Client: The target is an EFTu-like domain-containing translation elongation factor protein from Nocardia, possibly just one domain of it. Its site mixes greasy side chains with charged and polar ones across strands and loops. How does a nanobody cover the first kind without leaving the others short of partners?

The target sequence: MTEVNFTVTDVFDIQTRDGLLVAGQLVSGEITAGDVLRNATTGKPVTVLGVEFHSSREPGRFTLIIDRRDHAHIQVGQHLEGPR

The starting nanobody: EVQLVESGGGLVQPGGSLTLSCAASGSISSFAFLAWYRQAPGKKRELVAGILGSGRKYYMDSVKGRFTISRDNAKNSVYLQMNSLRAEDTAVYYCAAVQLDSGSGSTLVPYWGQGTLVTVSS

Predicted starting complex, target first:
Amino acid sequence: MTEVNFTVTDVFDIQTRDGLLVAGQLVSGEITAGDVLRNATTGKPVTVLGVEFHSSREPGRFTLIIDRRDHAHIQVGQHLEGPR
Amino acid sequence: EVQLVESGGGLVQPGGSLTLSCAASGSISSFAFLAWYRQAPGKKRELVAGILGSGRKYYMDSVKGRFTISRDNAKNSVYLQMNSLRAEDTAVYYCAAVQLDSGSGSTLVPYWGQGTLVTVSS
Repeated sequence: MTEVNFTVTDVFDIQTRDGLLVAGQLVSGEITAGDVLRNATTGKPVTVLGVEFHSSREPGRFTLIIDRRDHAHIQVGQHLEGPR
Repeated sequence: EVQLVESGGGLVQPGGSLTLSCAASGSISSFAFLAWYRQAPGKKRELVAGILGSGRKYYMDSVKGRFTISRDNAKNSVYLQMNSLRAEDTAVYYCAAVQLDSGSGSTLVPYWGQGTLVTVSS
């Protein structure tokens, strides 16, 4: 069973409570809505509220919908990992 | 690069309706987020309504039940139907589109229109 590893490539705040868009590359594992990932740099939890799939020509590239309150815990270049 | 052009703003009485349109210069089918924001004088820009690539929609609380966002991918257009308009809806309305740039680094690139004024006054 492969642990999740997701590399953050950009962050965009759409200015609603549940409206932080986090673009990135899924390196391993699978992510679904409801998952609680861990920021590998900060150790802090990140709750995935949704997953937005981009076009089929961009495999492994997703945009996550993240609770805006987690904005301070997510920066470009960081990795989100788990769950097992 | 994508250009967005809003139309449909104007002067309307309270309780009236307007439909805002946003025409994109390119395909909108692959955008991560399409939205209408508004800015009233002296206030910060705020999300009014948005639609994700999945079809999930967001509305600010004060417009729920009155405003409807929609998209027409064949016409590369986004719409905002505004019903039961109130004086507090007076603002410049901006169309926004957020695209995932699939080049190296994969960034979320926002595009903004120049805005269309909606004035709700008796």

Consultant: That has to be judged position by position. Every structure and binding effect discussed here is a computed prediction, not a measurement. Numbering runs sequentially along each chain, not by an antibody scheme.

In the starting model, the binder's CDR3 residues V98, L108 and P110 gather around target F12, while the backbones of S106 and L108 hydrogen-bond to target T9 and D10. In CDR2, L52 and S54 meet target E52, and Y58 reaches the target loop carrying I14 and D18. CDR1 residue F33 and framework residues Y37 and L47 also touch that loop. Each variant is built on the incumbent, the best design so far, and compared with it.

Client: Is the interaction likely to be reinforced by T107K?

Consultant: No, it is likely left as is, and the incumbent stays. Threonine and lysine at this CDR3 position both rest against target D10. The new positive charge might seem a natural partner for that aspartate, but no salt bridge appears in the model.

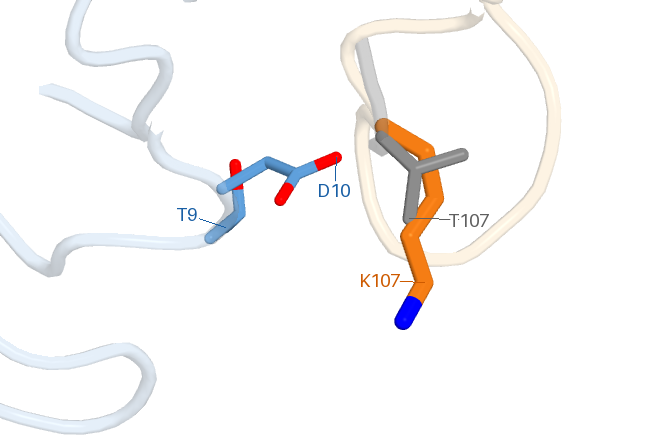
T107K beside target T9 and D10, with the old side chain gray, the new one orange and target residues blue. The close-ups each come from a single predicted structure, whose polar contacts are dashed; the description keeps to bonds found in a majority of the models.

Client: How would you characterise the impact of A32S+V98M+S106W on the bound state?

Consultant: It is predicted to be greatly destabilised, so the edits are dropped. In the incumbent, A32 in CDR1 grazes target H54, V98 lies against target F12, and S106 sits between target T9 and R61, hydrogen-bonding to both. The variant cannot be placed reliably on the target. Tryptophan may be too bulky for the serine's space, but no single edit can be blamed.

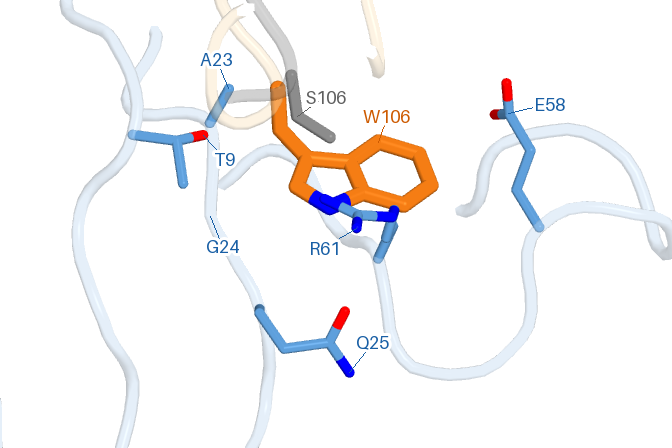
S106W, with the variant laid onto the earlier design's pose, among target T9, A23, G24, Q25, E58 and R61.

Client: If we introduced G105N, should we expect the binder to improve?

Consultant: No, expect no meaningful change, so glycine stays. This CDR3 position only brushes target T9, and asparagine adds an equally faint touch on target R61. Its neighbours S106 and T107 lose their packing against target R61 and D10 respectively, at no evident cost.

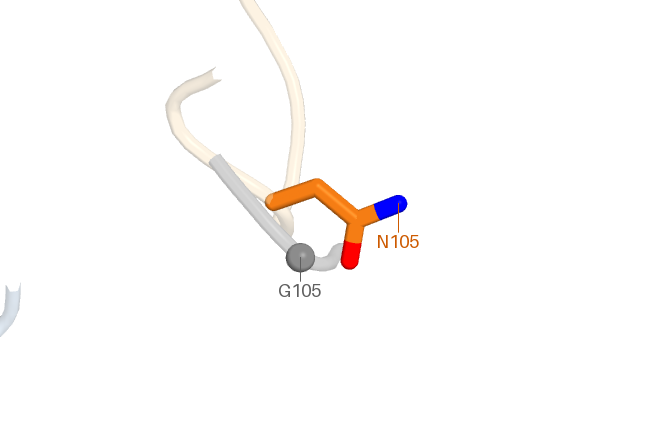
G105N, with no target residue close enough to be drawn.

Client: Could A32I weaken the interaction?

Consultant: Unlikely; it is predicted to strengthen it, and this variant becomes the incumbent. Where alanine hardly reaches target H54, isoleucine settles against T63 on a target strand. Binder G53 also gains a backbone hydrogen bond to target E52, while T107 loses contact with target D10. The larger side chain plausibly fills space that alanine leaves empty.

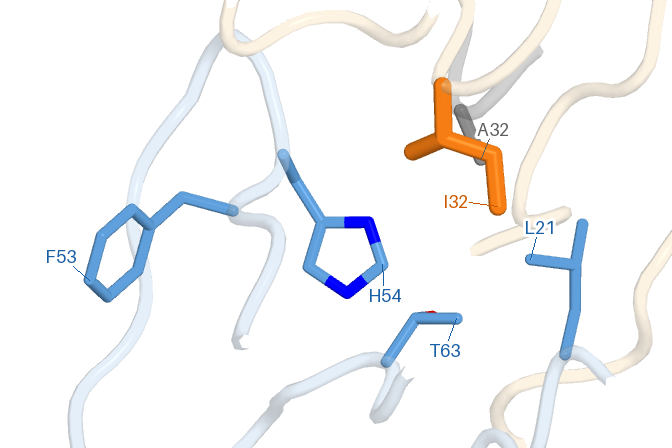
A32I with target L21, F53, H54 and T63.

Client: Should I32V+F33H+V98A be avoided?

Consultant: Yes, predicted binding drops sharply, and the incumbent stands. Binder I32, F33 and V98 cover target T63, I14 and F12 respectively. Two edits shrink a side chain and the other makes a ring more polar, so lost hydrophobic packing is a reasonable guess. The variant has no dependable bound structure to confirm it, and the edits' effects cannot be separated.

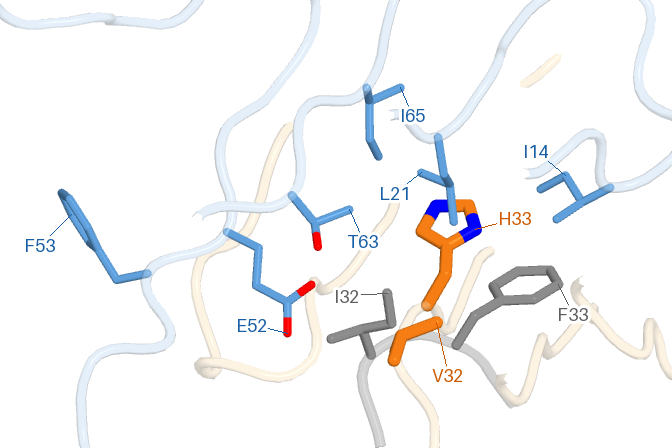
F33H and I32V with target I14, L21, E52, F53, T63 and I65.

Client: Is binding diminished in the S54N variant?

Consultant: Yes, severely diminished in the prediction, so serine stays. S54 in CDR2 holds target E52 through both its backbone and its hydroxyl. Asparagine can also donate hydrogen bonds, but its longer amide may not fit such a close arrangement. That is an inference, since the model finds no convincing way to dock this variant.

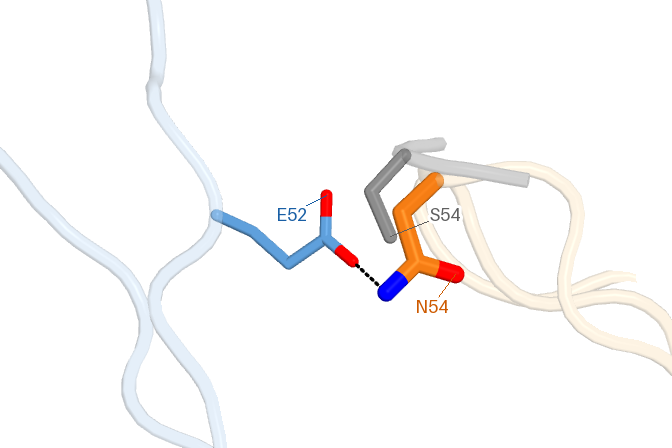
S54N beside target E52.

Client: Is the interaction likely to be reinforced by S30E+L100F+S106I?

Consultant: No, it is likely undermined, and none of these is kept. Position 30 in CDR1 makes no lasting contact either way. In CDR3, F100 retains leucine's contact with target H54 and adds target A23. I106 keeps the backbone bond to target T9 but can only lean on target R61, where serine makes a hydrogen bond. Binder L108 also loses target V11 and L21. Either loss could contribute.

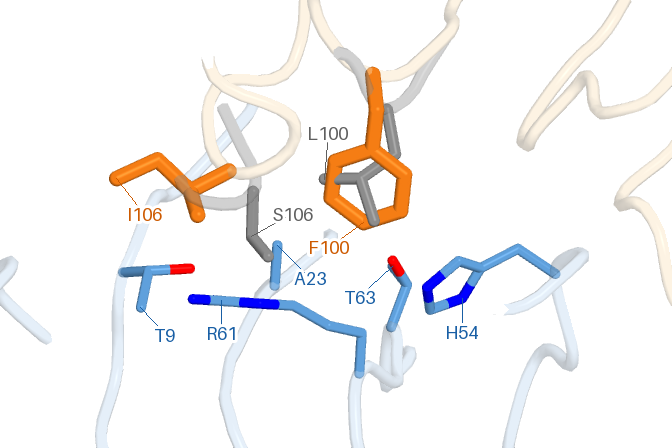
S106I and L100F with target T9, A23, H54, R61 and T63.

Client: What impact does S54T have on the bound state?

Consultant: The modelled complex is destabilised, so serine again stays. Threonine preserves the backbone bond to target E52, but its side chain merely presses against the glutamate without hydrogen-bonding. The extra methyl probably turns the hydroxyl away. Together with the asparagine result, this suggests that the position needs a small, precisely aimed donor.

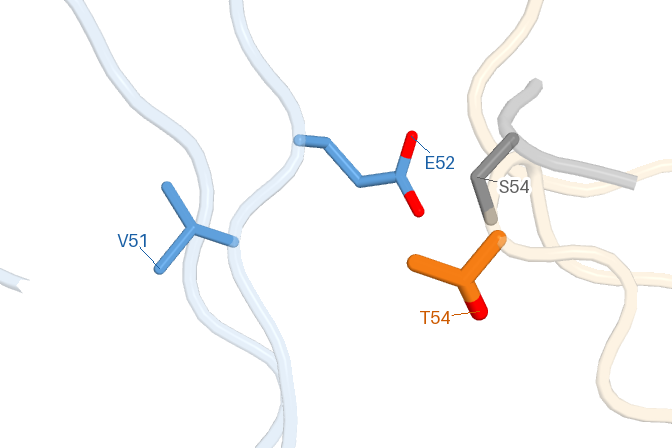
S54T beside target V51 and E52.

Client: If we introduced R56H, should we expect an improvement?

Consultant: No, expect much the same binding, and the incumbent is unchanged. R56 in CDR2 forms a salt bridge with target D18, whereas histidine has no persistent contact. Meanwhile binder G105 gains a backbone hydrogen bond to target T9. That may compensate, or the bridge may be worth little, as is common when water competes for both charges.

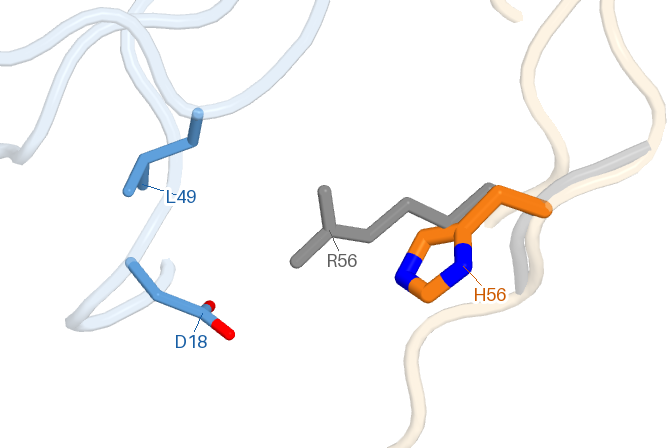
R56H with target D18 and L49.

Client: Could Y58E weaken the interaction?

Consultant: Yes, it likely weakens it, so tyrosine is retained. This CDR2 residue lies across target I14 and T16 and hydrogen-bonds to the backbone of target D18. Glutamate gives up those contacts and puts a negative charge near that aspartate, where repulsion is expected. Binder L52 also loses its packing with target E52.

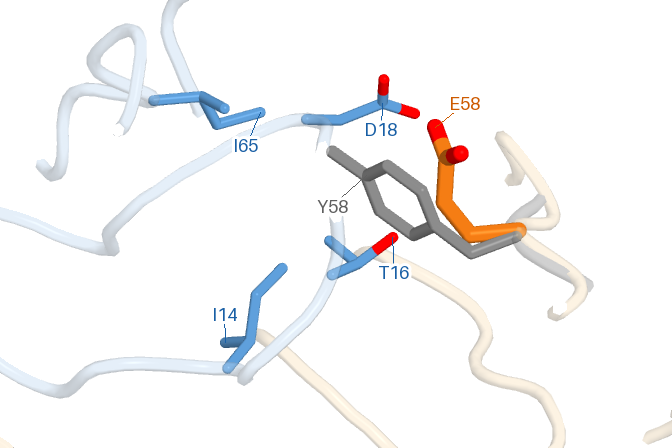
Y58E with target I14, T16, D18 and I65.

Client: Should L52H be avoided, or is it worth having?

Consultant: Avoid it; computed binding falls steeply. Leucine in CDR2 sits against target E52 and I65, and with histidine no trustworthy bound arrangement emerges. A polar ring may be a poor partner for the hydrocarbon of target I65. The incumbent keeps L52.

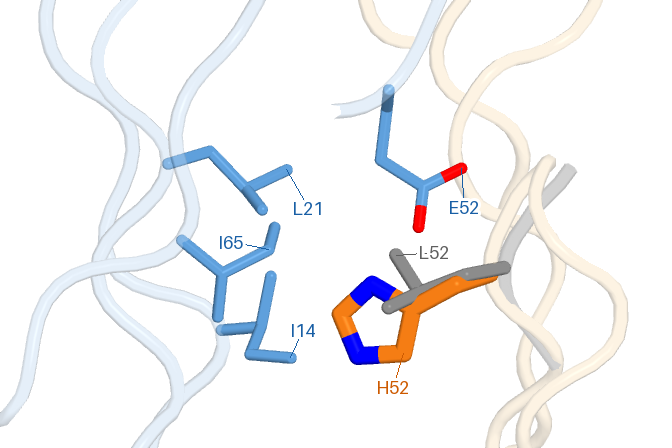
L52H, with the variant laid onto the earlier design's pose, near target I14, L21, E52 and I65.

Client: Is binding diminished in the Y58H variant?

Consultant: Yes, it is predicted to be diminished, and the edit is set aside. Histidine still touches target T16 but loses target I14 and the bond to the D18 backbone. Binder G53 loses its bond to target E52, and L108 its contact with target V11. As no negative charge is added here, tyrosine's reach and hydroxyl seem to matter in themselves.

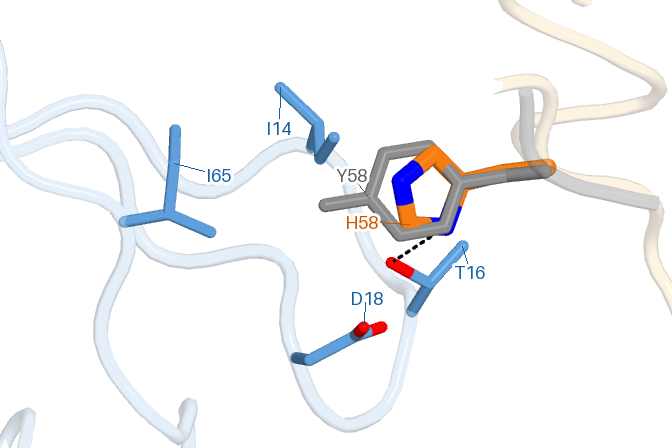
Y58H with target I14, T16, D18 and I65.

Client: Is I32H likely to reinforce the interaction?

Consultant: No, it likely undermines it, so the incumbent holds. Histidine keeps the packing against target T63 and even adds a hydrogen bond to it. The contacts do not explain the decline, and they show that an extra hydrogen bond need not be a net gain.

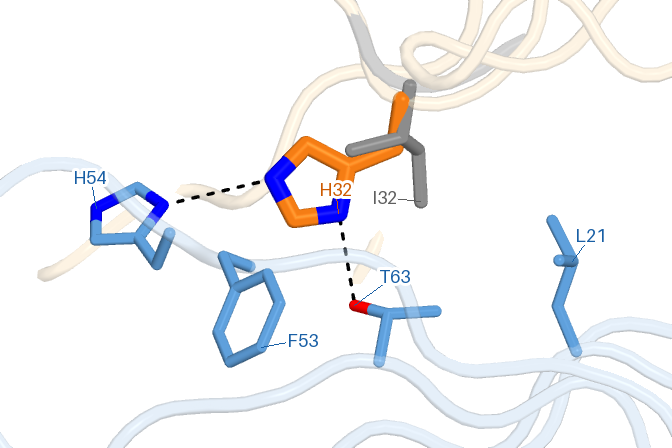
I32H with target L21, F53, H54 and T63.

Client: How would you characterise the impact of L52F+V98I+L100W?

Consultant: The modelled bound state is about as stable as before, so these edits are not carried forward. F52 keeps target E52 and I65 and adds L21, while I98 stays on target F12. W100 extends beyond target H54 to A23 and R61, with hydrogen bonds to target H54 and E58. Binder T107 regains target D10, and L108 loses target V11. The larger side chains appear tolerated together, without net benefit. Since phenylalanine fits at 52 here, histidine's trouble is more plausibly polarity than bulk.

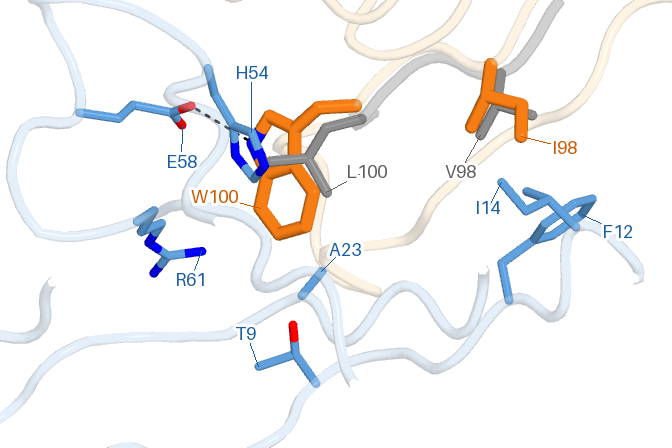
L100W and V98I with target T9, F12, I14, A23, H54, E58 and R61.

Client: If we introduced I32Q, should we expect the binder to improve?

Consultant: Yes, improvement is expected, and this is the new incumbent. Glutamine hydrogen-bonds to target T63 and lies against target F53. Binder L100 shifts from target H54 to F53, and S106 loses its hydrogen bond to target R61. Histidine also bonds to T63 yet fares worse, so that bond alone is not the explanation. Glutamine's flexibility may let it bond and pack more comfortably than a rigid ring can.

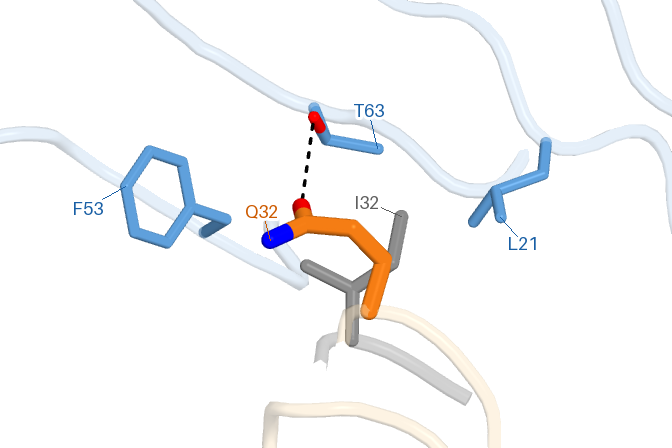
I32Q with target L21, F53 and T63.

Client: Could F31D+Q32A+S106N weaken the interaction?

Consultant: Unlikely; it is predicted to strengthen it greatly, and the variant becomes the incumbent. In CDR1, F31 has no stable contact, whereas D31 rests against target H54 and hydrogen-bonds to the backbone of target S55. A32 gives up glutamine's contacts. In CDR3, N106 keeps serine's hold on target T9 and restores a hydrogen bond to target R61.

Elsewhere, binder Y58 picks up a bond to the backbone of target D18 and packing with D18 and G19, while L100 loses target F53 and L108 its packing with target D10. Aspartate is a good acceptor for a backbone NH, and asparagine's carbonyl for arginine, which may explain the gain. The edits arrive together, so none takes the credit alone.

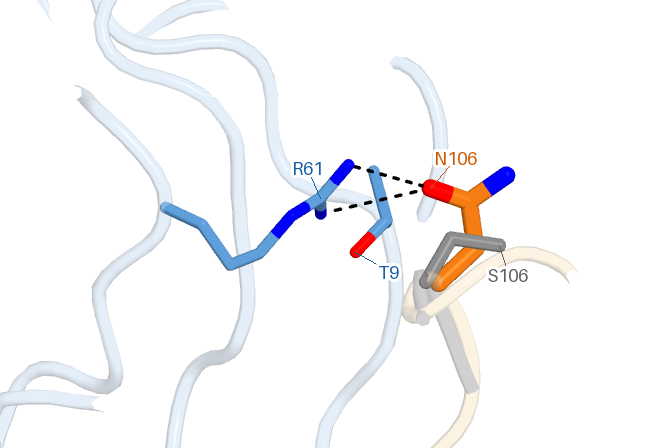
S106N beside target T9 and R61.

Client: Which design comes out best overall?

Consultant: That one, with a confidently modelled interface and predicted binding far better than the start's. Because position 32 is alanine again, it differs from the start only by F31D+S106N.

Its sequence: EVQLVESGGGLVQPGGSLTLSCAASGSISSDAFLAWYRQAPGKKRELVAGILGSGRKYYMDSVKGRFTISRDNAKNSVYLQMNSLRAEDTAVYYCAAVQLDSGSGNTLVPYWGQGTLVTVSS

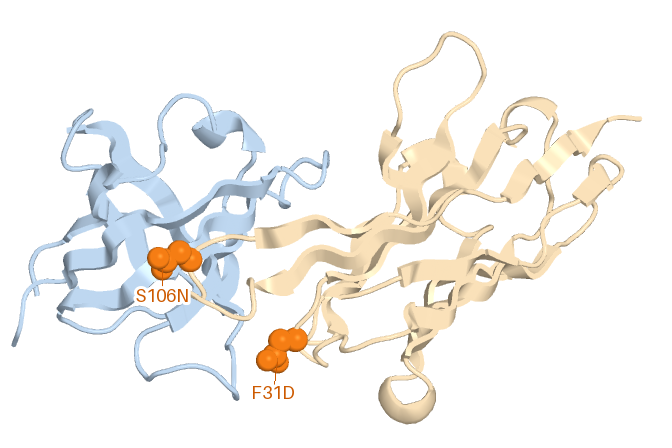
The whole final complex, with the target pale blue, the binder pale orange and the side chains that differ from the start, D31 and N106, as orange spheres.

Client: So what does this target want from a binder?

Consultant: The predictions favor hydrophobic cover combined with well-placed hydrogen bonds. Binder V98, L108 and P110 surround target F12, F33 covers target I14, and a nonpolar residue at 52 meets target I65. Framework Y37 and L47 meet target I14 and T16, though no variant tests them, L108 or P110.

For polar contacts, they favor serine at 54 for target E52, tyrosine at 58 for the target loop from I14 to G19, and aspartate at 31 together with asparagine at 106, facing target S55 and R61. Position 32 benefits from isoleucine and more from glutamine as single edits, although the best design manages with alanine.

They disfavor asparagine or threonine at 54, histidine at 32, 52 or 58, and glutamate at 58 beside target D18. The combinations that put a bulky hydrophobic residue at 106, or trim 32, 33 and 98 together, also fare poorly. The edits at 56, 105 and 107 make little predicted difference, and simply adding contact does not assure a better design.